The target was a DUF6879 domain-containing protein from Pseudonocardiales, possibly one domain of a longer chain. Its site combined a helical surface with the exposed edge of a β-strand, against which a 72-residue minibinder placed a helix and a strand of its own. All structures and changes in binding described here were computed, and none was measured.

Target sequence: MSSIDILALYRGVAQRALRLETRRRYAVSWEDEQLAAWRRGDPAPSNSRIDASDATIREIAESGRRIVRVRFVEVPLTEYERYEFEVGYPDNSAAGEEIRVVDRAVHPELDHVCDDFVLFDEAAVVWYRYDSGDHLTGYEYADEPEVVHDCLALAEQALAVAVPYAEFLASIR

Starting binder sequence: MEGLSPEERQRRLEEFRERARRKAENGEPPESGSFVFDPTLYSEDSPMTPAQRYLYDALKRGDEPNVILVPQ

In silico complex, binder last:
């Protein structure tokens, strides 16, 4: 059985990497300084991890492939979600990531969609595991066609109703 | 399969993942094309495949899925 390599999966997509994000918070240690600066109203400090991520997004997007994020939210946004929308997403979007939002209140038919995963083309899926403190603790992988198809169908239903994040922000002001 | 509700699809996925987790916990071989990797079950000295080592190191660095940071 081949080992999972998330790097290879992203770089190897033929057409699209598609991420569903369903949690209200992600406890990411390298973001502590970014979040603290944002709370103070200060400019975001430089961060080599963010820069490298944006460069990777740009590489994929410039080759004609898609990198897509669907973010599930409830209004009002939490502090962490406001930080994501104001600080991280503008840079990711400028690099070429398509960021779309599902407002759970508008789409109750999707209320049970609660897992975070990335679909690589229509070929493989990786779920992210989190603990009760919102820290990433592991991964789960599958490439069985029926499993991938179910994930794809959920993701496509979300995409069908998701709106570009800038339009979403405008709608809640 | 096109007639399945999103709720039914989610339930089927939950059952698949729970089955995979039970197999991993019991030391059973995974179903073809699937596996569970939980880096918290490893230490720096644990034997790991190159992919497992990469995932372990990524978590130790604090790389998270909301940033596509892929160290070379």
């Amino acid at each position: 059985m081949s080992s999972i390599d998330i790097l290879a999966l992203y770089r190897g997509v033929a057409q699209r990497a598609l991420r569903l994000e369903t949690r209200r918070r992600y406890a990411v240690s390298w973001e502590d300084e970014q979040l603290a600066a944002w709370r103070r109203g200060d400019p975001a400090p430089s961060n080599s991890r963010i820069d490298a991520s944006d460069a990777t997004i740009r590489e994929i997007a410039e080759s004609g492939r898609r990198i897509v994020r669907v973010r599930f939210v409830e209004v009002p946004l939490t502090e962490y979600e406001r930080y994501e929308f104001e600080v991280g997403y503008p840079d990711n979007s400028a690099a070429g990531e398509e960021i779309r939002v599902v407002d759970r209140a508008v789409h109750p038919e999707l209320d049970h969609v609660c897992d975070d995963f990335v679909l690589f083309d229509e070929a493989a899926v990786v779920w992210y595991r989190y603990d009760s403190g919102d820290h990433l603790t592991g991964y789960e992988y599958a490439d069985e066609p029926e499993v991938v198809h179910d994930c794809l169908a959920l993701a496509e239903q979300a995409l069908a109703v998701a709106v570009p994040y800038a339009e979403f922000l405008a709608s809640i002001r | 399969m096109e007639g399945l509700s999103p709720e039914e699809r989610q339930r089927r996925l939950e059952e698949f993942r729970e089955r995979a987790r039970r197999k991993a916990e019991n030391g059973e071989p995974p179903e073809s094309g699937s596996f569970v990797f939980d880096p918290t079950l490893y230490s720096e000295d644990s034997p790991m495949t190159p992919a497992q080592r990469y995932l372990y190191d990524a978590l130790k660095r604090g790389d998270e899925p909301n940033v596509i940071l892929v160290p070379q």

Each candidate was made from the baseline, meaning the best design up to that point. Mutations always refer to the binder, and the target's residues are labelled as such.

The first candidate was Q10→L + V67→I + I68→V. In the first helix, Q10 lay against target H112 and hydrogen-bonded to target D115. In the second strand, V67 touched target W30, and the backbone of I68 bonded to target S53. The variant showed essentially unchanged predicted binding, so the baseline stayed. L10 met target H112 and L154, I67 reached target L7, and V68 had no lasting partner. New nonpolar contacts may have roughly offset the lost hydrogen bonds.

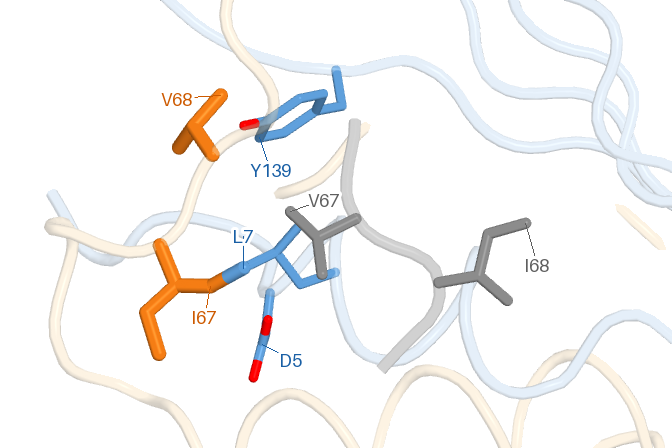
I68→V and V67→I near target D5, L7 and Y139, with the old binder overlaid on the new pose, old side chains gray, new ones orange and target residues blue. The close-ups each come from a single predicted structure, whose polar contacts are dashed; some don't hold up in repeat predictions, and the text doesn't count them.

In Q10→F + F35→D + D63→T, position 10 was varied again. F35, in the first strand, rested on target Y141 and paired with its backbone, while loop residue D63 only grazed target R49 and L136. The variant's predicted binding fell far short of the baseline's, and it had no reliable placement on the target. Replacing an aromatic ring with a carboxylate beside a tyrosine was a plausible cause, though the other mutations could have contributed.

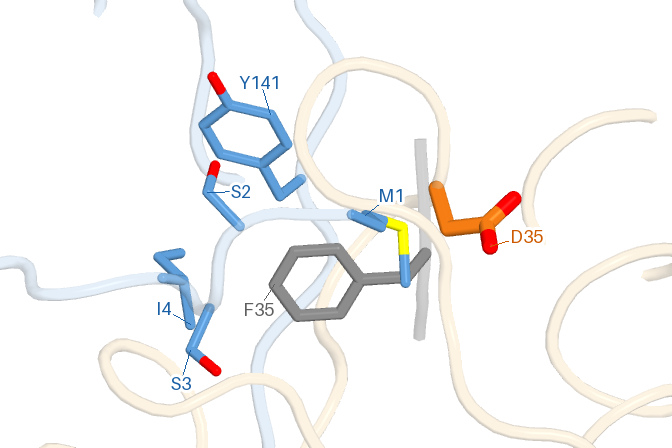
F35→D overlaid on the baseline pose, near target M1, S2, S3, I4 and Y141.

F16→R + Q72→E altered a first-helix residue nestled among target W127, A142, E144 and V147, along with a terminal residue that had no regular partner. Of the baseline and this variant, the better predicted binder was the baseline, by a wide margin. No dependable complex emerged. The largely nonpolar patch around F16 probably suited a phenyl ring better than a charged group that is costly to strip of water.

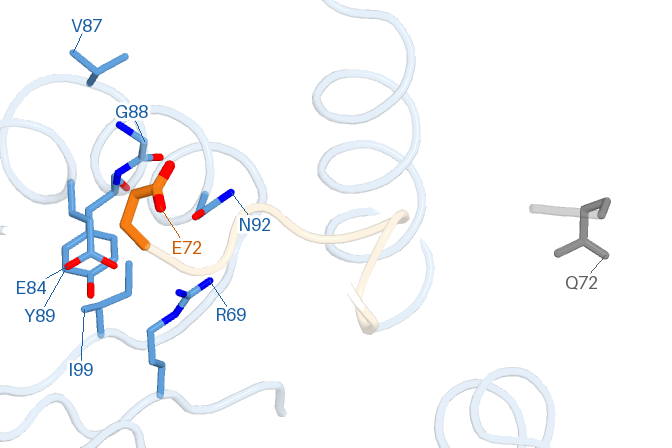
Q72→E overlaid on the baseline pose, with target R69, E84, Y89 and N92 among the residues drawn.

Next came Q10→L + V67→T + Q72→D, replacing the glutamine beside target H112 and D115, the valine on target W30 and the free terminal glutamine. Against the target, this form was predicted to perform better, and it became the baseline. The binder shifted, with L10 on target H112 and L154, T67 still on target W30, and D72 unengaged. Binder P39 and E64 picked up target T137 and H135, respectively. Leucine suited a nonpolar neighbor, but it had also appeared in the first candidate, so it could not claim the gain alone.

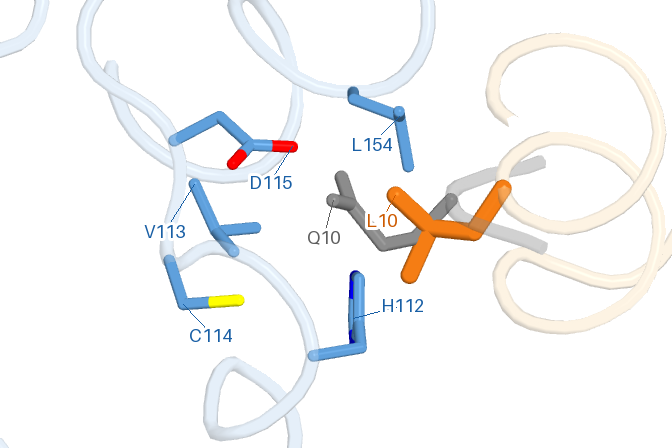
Q10→L beside target H112, V113, D115 and L154.

R9→V + T49→Q replaced a first-helix arginine that lay on target D150 and A153, forming a salt bridge with the aspartate, and a loop threonine touching target S3. The pair was predicted to weaken binding greatly. V9 still reached target D150 and also met L154, while Q49 lost touch with the target. Valine cannot form a salt bridge, which likely mattered, although the loop change was not tested separately.

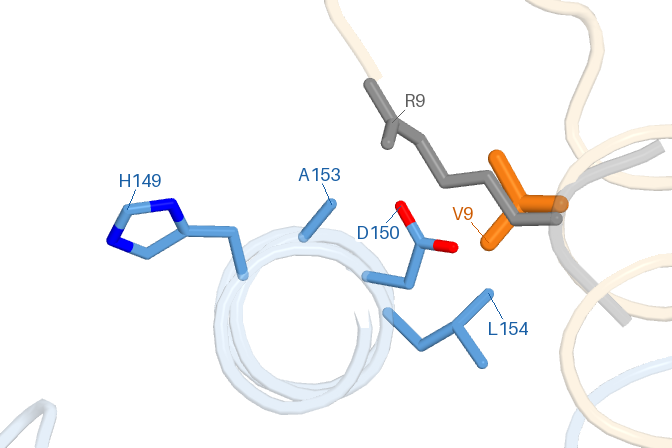
R9→V beside target H149, D150, A153 and L154.

L13→E + L69→Y changed a first-helix leucine seated on target V147, D150 and C151, and a second-strand leucine that merely brushed target L7. The variant showed much poorer predicted binding, with no trustworthy pose. Glutamate at position 13 would have brought a negative charge into a partly nonpolar surface, next to target D150, making it the likelier source of the loss.

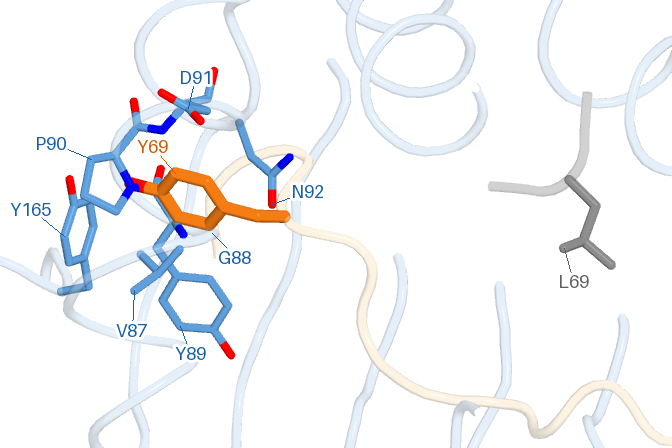
L69→Y overlaid on the baseline pose, near target V87, Y89, N92 and Y165.

R9→E + F35→Y + E64→I involved three regions. R9 made the salt bridge to target D150, and F35 covered target S2, I4 and Y141. Loop residue E64 touched target A27, V28 and H135 and made a backbone hydrogen bond to target W30. In the prediction, the variant badly underperformed the baseline, and its placement was uncertain. Reversing the charge beside target D150 probably turned attraction into repulsion. That fitted the R9→V result, though neither candidate isolated position 9.

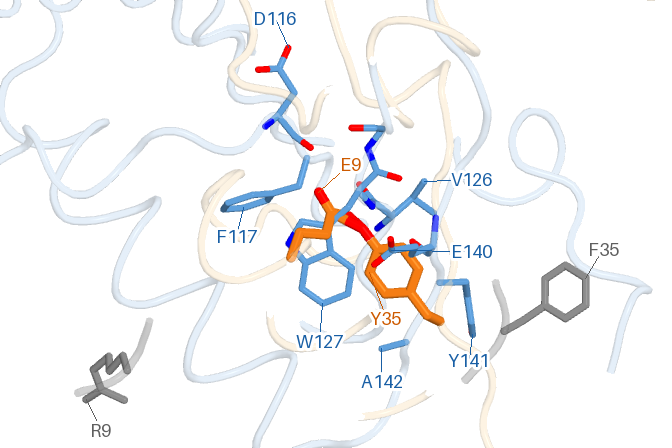
F35→Y and R9→E overlaid on the baseline pose, with target F117, W127, E140 and Y141 among the residues drawn.

F35→D + P50→Q combined a change at the phenylalanine on target Y141 with one at a second-helix proline lacking any stable target contact. Between variant and baseline, the baseline was expected to bind far better. The variant found no convincing pose. Both candidates carrying F35→D had now fared this way with different companions, strengthening the inference that aspartate was a poor substitute for the ring.

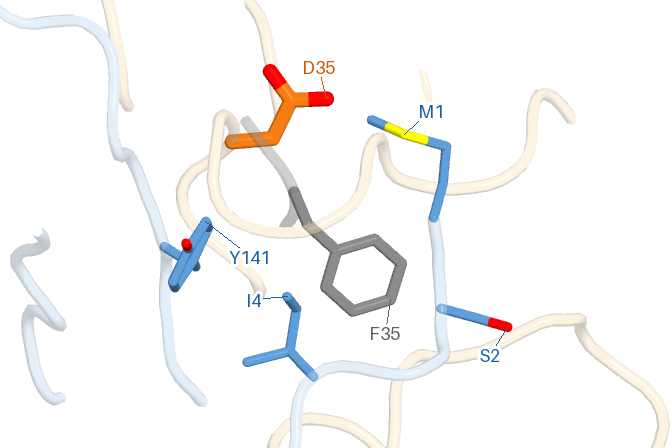
F35→D overlaid on the baseline pose, near target M1, S2, I4 and Y141.

V36→A + V70→Q removed a valine from each binder strand. V36 leaned on target E140, and V70 made only glancing contact with target L7. This form was predicted to perform far worse than the baseline and could not be placed reliably. Such modest contacts hardly explained the result. Valine favors β-structure, so the strands themselves may have been destabilized.

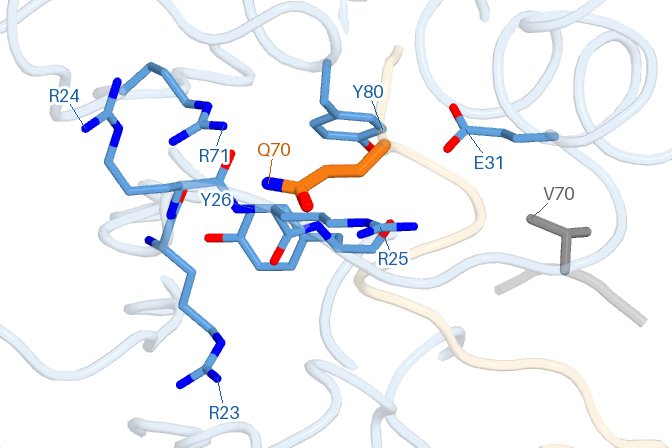
V70→Q overlaid on the baseline pose, near target R23, R24, R25 and Y26.

P39→A + N66→T changed two loop residues. P39, just beyond the first strand, touched target T137, while N66 lay on target Y26 and V28 and hydrogen-bonded to target Y130. Together the mutations improved predicted binding and were carried forward. The pose moved, and new backbone-to-backbone hydrogen bonds joined A39 to target T137, T66 to target I6, and binder G62 to target S29. Alanine has the backbone NH that proline lacks, which may have let the first strand extend its pairing. The contribution of each mutation remained unresolved.

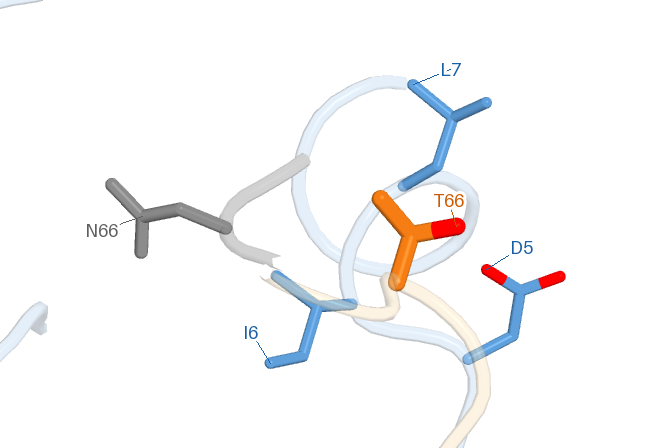
N66→T near target D5, I6 and L7, with the old binder overlaid on the new pose.

In P6→L + A51→E, the first-helix proline had rested on target H112 and the second-helix alanine on target M1. The variant showed better predicted binding and took over as the baseline. L6 settled on target V113 and L154, whereas E51 scarcely reached target S3. Binder L13 also gained target L154, and F16 gained target W127. The first helix may have seated more closely, but the two mutations were not separated.

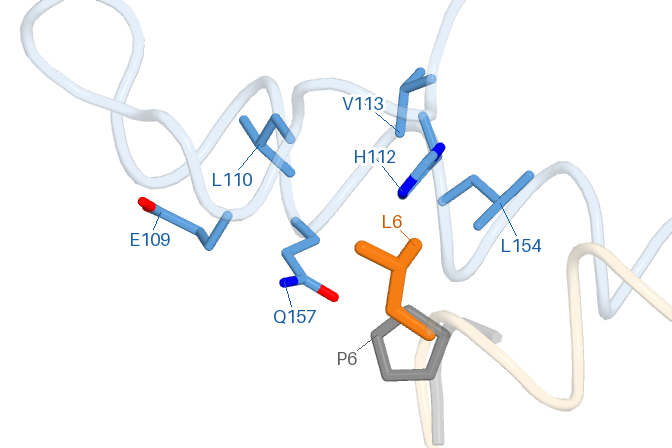
P6→L among target L110, H112, V113, L154 and Q157.

T66→P + D72→Q altered the two ends of the second strand. T66 paired with the backbone of target I6, and D72 by now hydrogen-bonded to target M1 and S2. The variant's modelled binding underperformed the baseline's. Neither new residue held a contact, the binder shifted, and its G62 lost the backbone pairing with target S29. Proline cannot donate a backbone hydrogen bond and glutamine lacks aspartate's charge, so either end may have come loose.

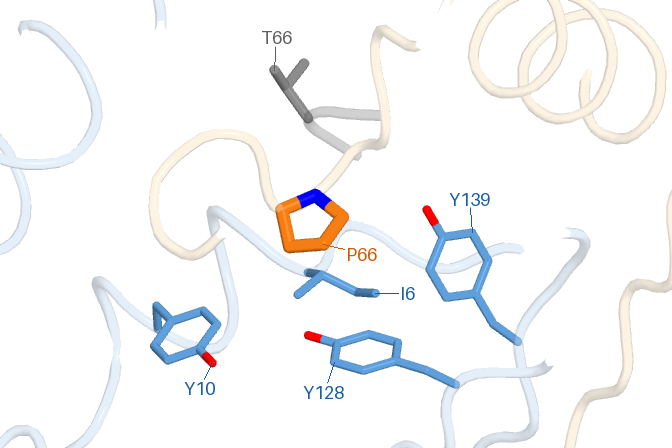
T66→P near target I6, Y10, Y128 and Y139, with the old binder overlaid on the new pose.

L6→F + R61→N replaced the leucine on target V113 and L154 and a second-helix arginine that skimmed target S29. Of the variant and the baseline, neither was clearly the better predicted binder, and the baseline was kept. F6 added target L110 and Q157 to the leucine's contacts, while N61 stayed peripheral. Covering more surface here brought no evident benefit.

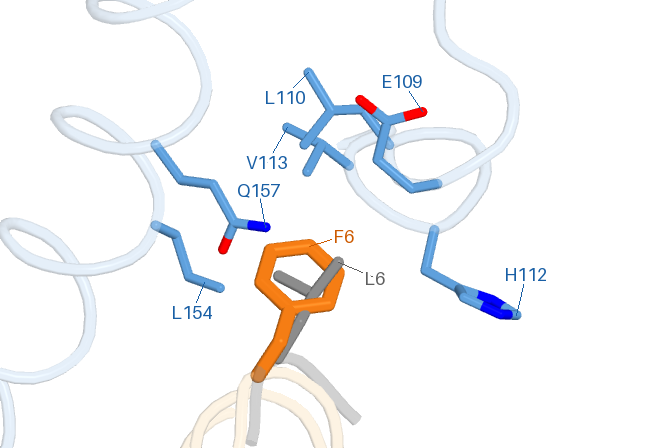
L6→F among target L110, H112, V113, L154 and Q157.

L6→D + E31→D put a charge in place of that same leucine and shortened a loop glutamate with no persistent contact. This form was predicted to perform on a par with the baseline, which again stayed. D6 hydrogen-bonded to target H112 and Q157 and still touched L154, while D31 remained free. Polar bonds apparently could stand in for nonpolar packing at position 6, so the earlier gain could not simply be credited to hydrophobicity.

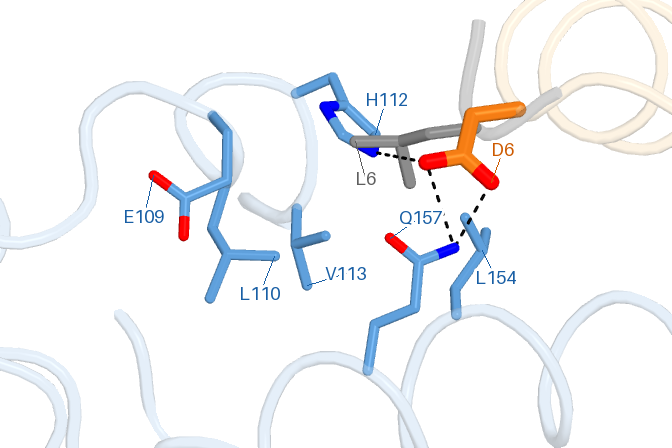
L6→D among target H112, V113, L154 and Q157.

T67→F + I68→V addressed the second strand. T67 touched target I4, and I68 paired with that residue's backbone while fitting against target I6, L9, V126 and Y139. The mutations weakened predicted binding. The pose changed, sending F67 toward target W30, I50 and Y83, and V68 toward target W30, R49 and S53. These new contacts evidently did not make up for the lost pairing. I68→V had been tolerated in the first candidate, but the strand had different partners then.

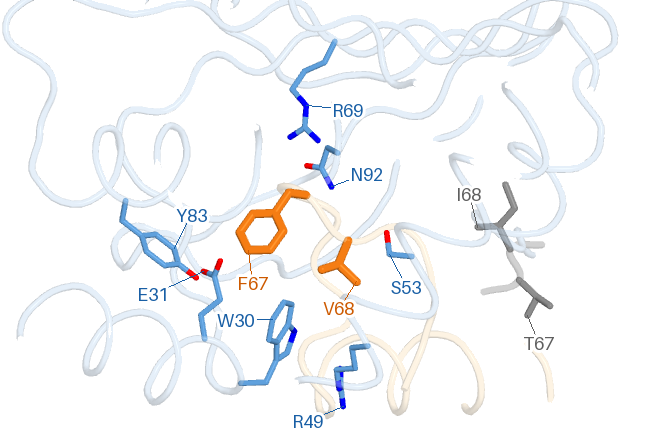
T67→F and I68→V near target W30, R49, S53 and Y83, with the old binder overlaid on the new pose.

L13→M + L69→A replaced the leucine lying across target W127, V147, D150, C151 and L154, and the one on target M1 and S3. The variant showed poorer predicted binding. M13 no longer met target V147 or D150, A69 only grazed target S3, and binder V70 lost target I4 and Y141. Both regions lost packing, so either mutation could have been responsible.

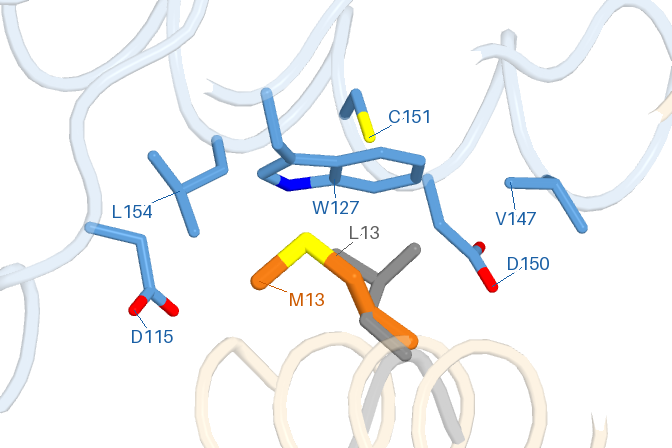
L13→M among target W127, V147, D150, C151 and L154.

The best design overall was therefore the baseline established by P6→L + A51→E, which also carried Q10→L + P39→A + N66→T + V67→T + Q72→D. It was predicted to bind far better than the starting design, with a confidently modelled interface.

Final binder sequence: MEGLSLEERLRRLEEFRERARRKAENGEPPESGSFVFDATLYSEDSPMTPEQRYLYDALKRGDEPTTILVPD

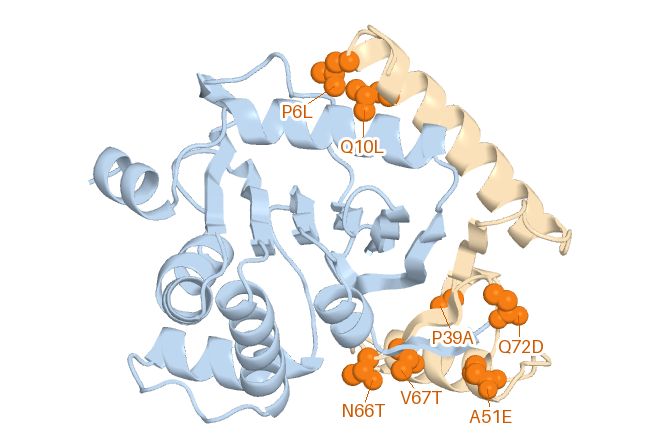
The whole final complex, with the target pale blue, the binder pale orange and the side chains that differ from the start as orange spheres.

Although every mutation was tested in combination, the predictions favored a consistent arrangement. In the first helix, they favored nonpolar L10, L13 and F16 along the surface spanning target L154, V147 and W127. Around these, binder R9 and R12 formed salt bridges with target D150, and the untested R17, R21 and D38 did so with target D115, E140 and R129. Position 6 was permissive, accepting leucine, phenylalanine or aspartate.

They also favored two runs of backbone pairing. Binder F35, F37 and A39 followed target Y141, Y139 and T137, with phenylalanine preferred at 35 and valine at 36. Binder T66, I68 and V70 followed target I6, I4 and S2, with branched nonpolar side chains at 68 and 70, leucine at 69 and D72 securing the end. The changes to avoid, on these predictions, were charges at 13, 16 or 35, loss of the positive charge at 9, proline in the paired positions 39 and 66, and a bulky ring at 67 combined with a smaller side chain at 68.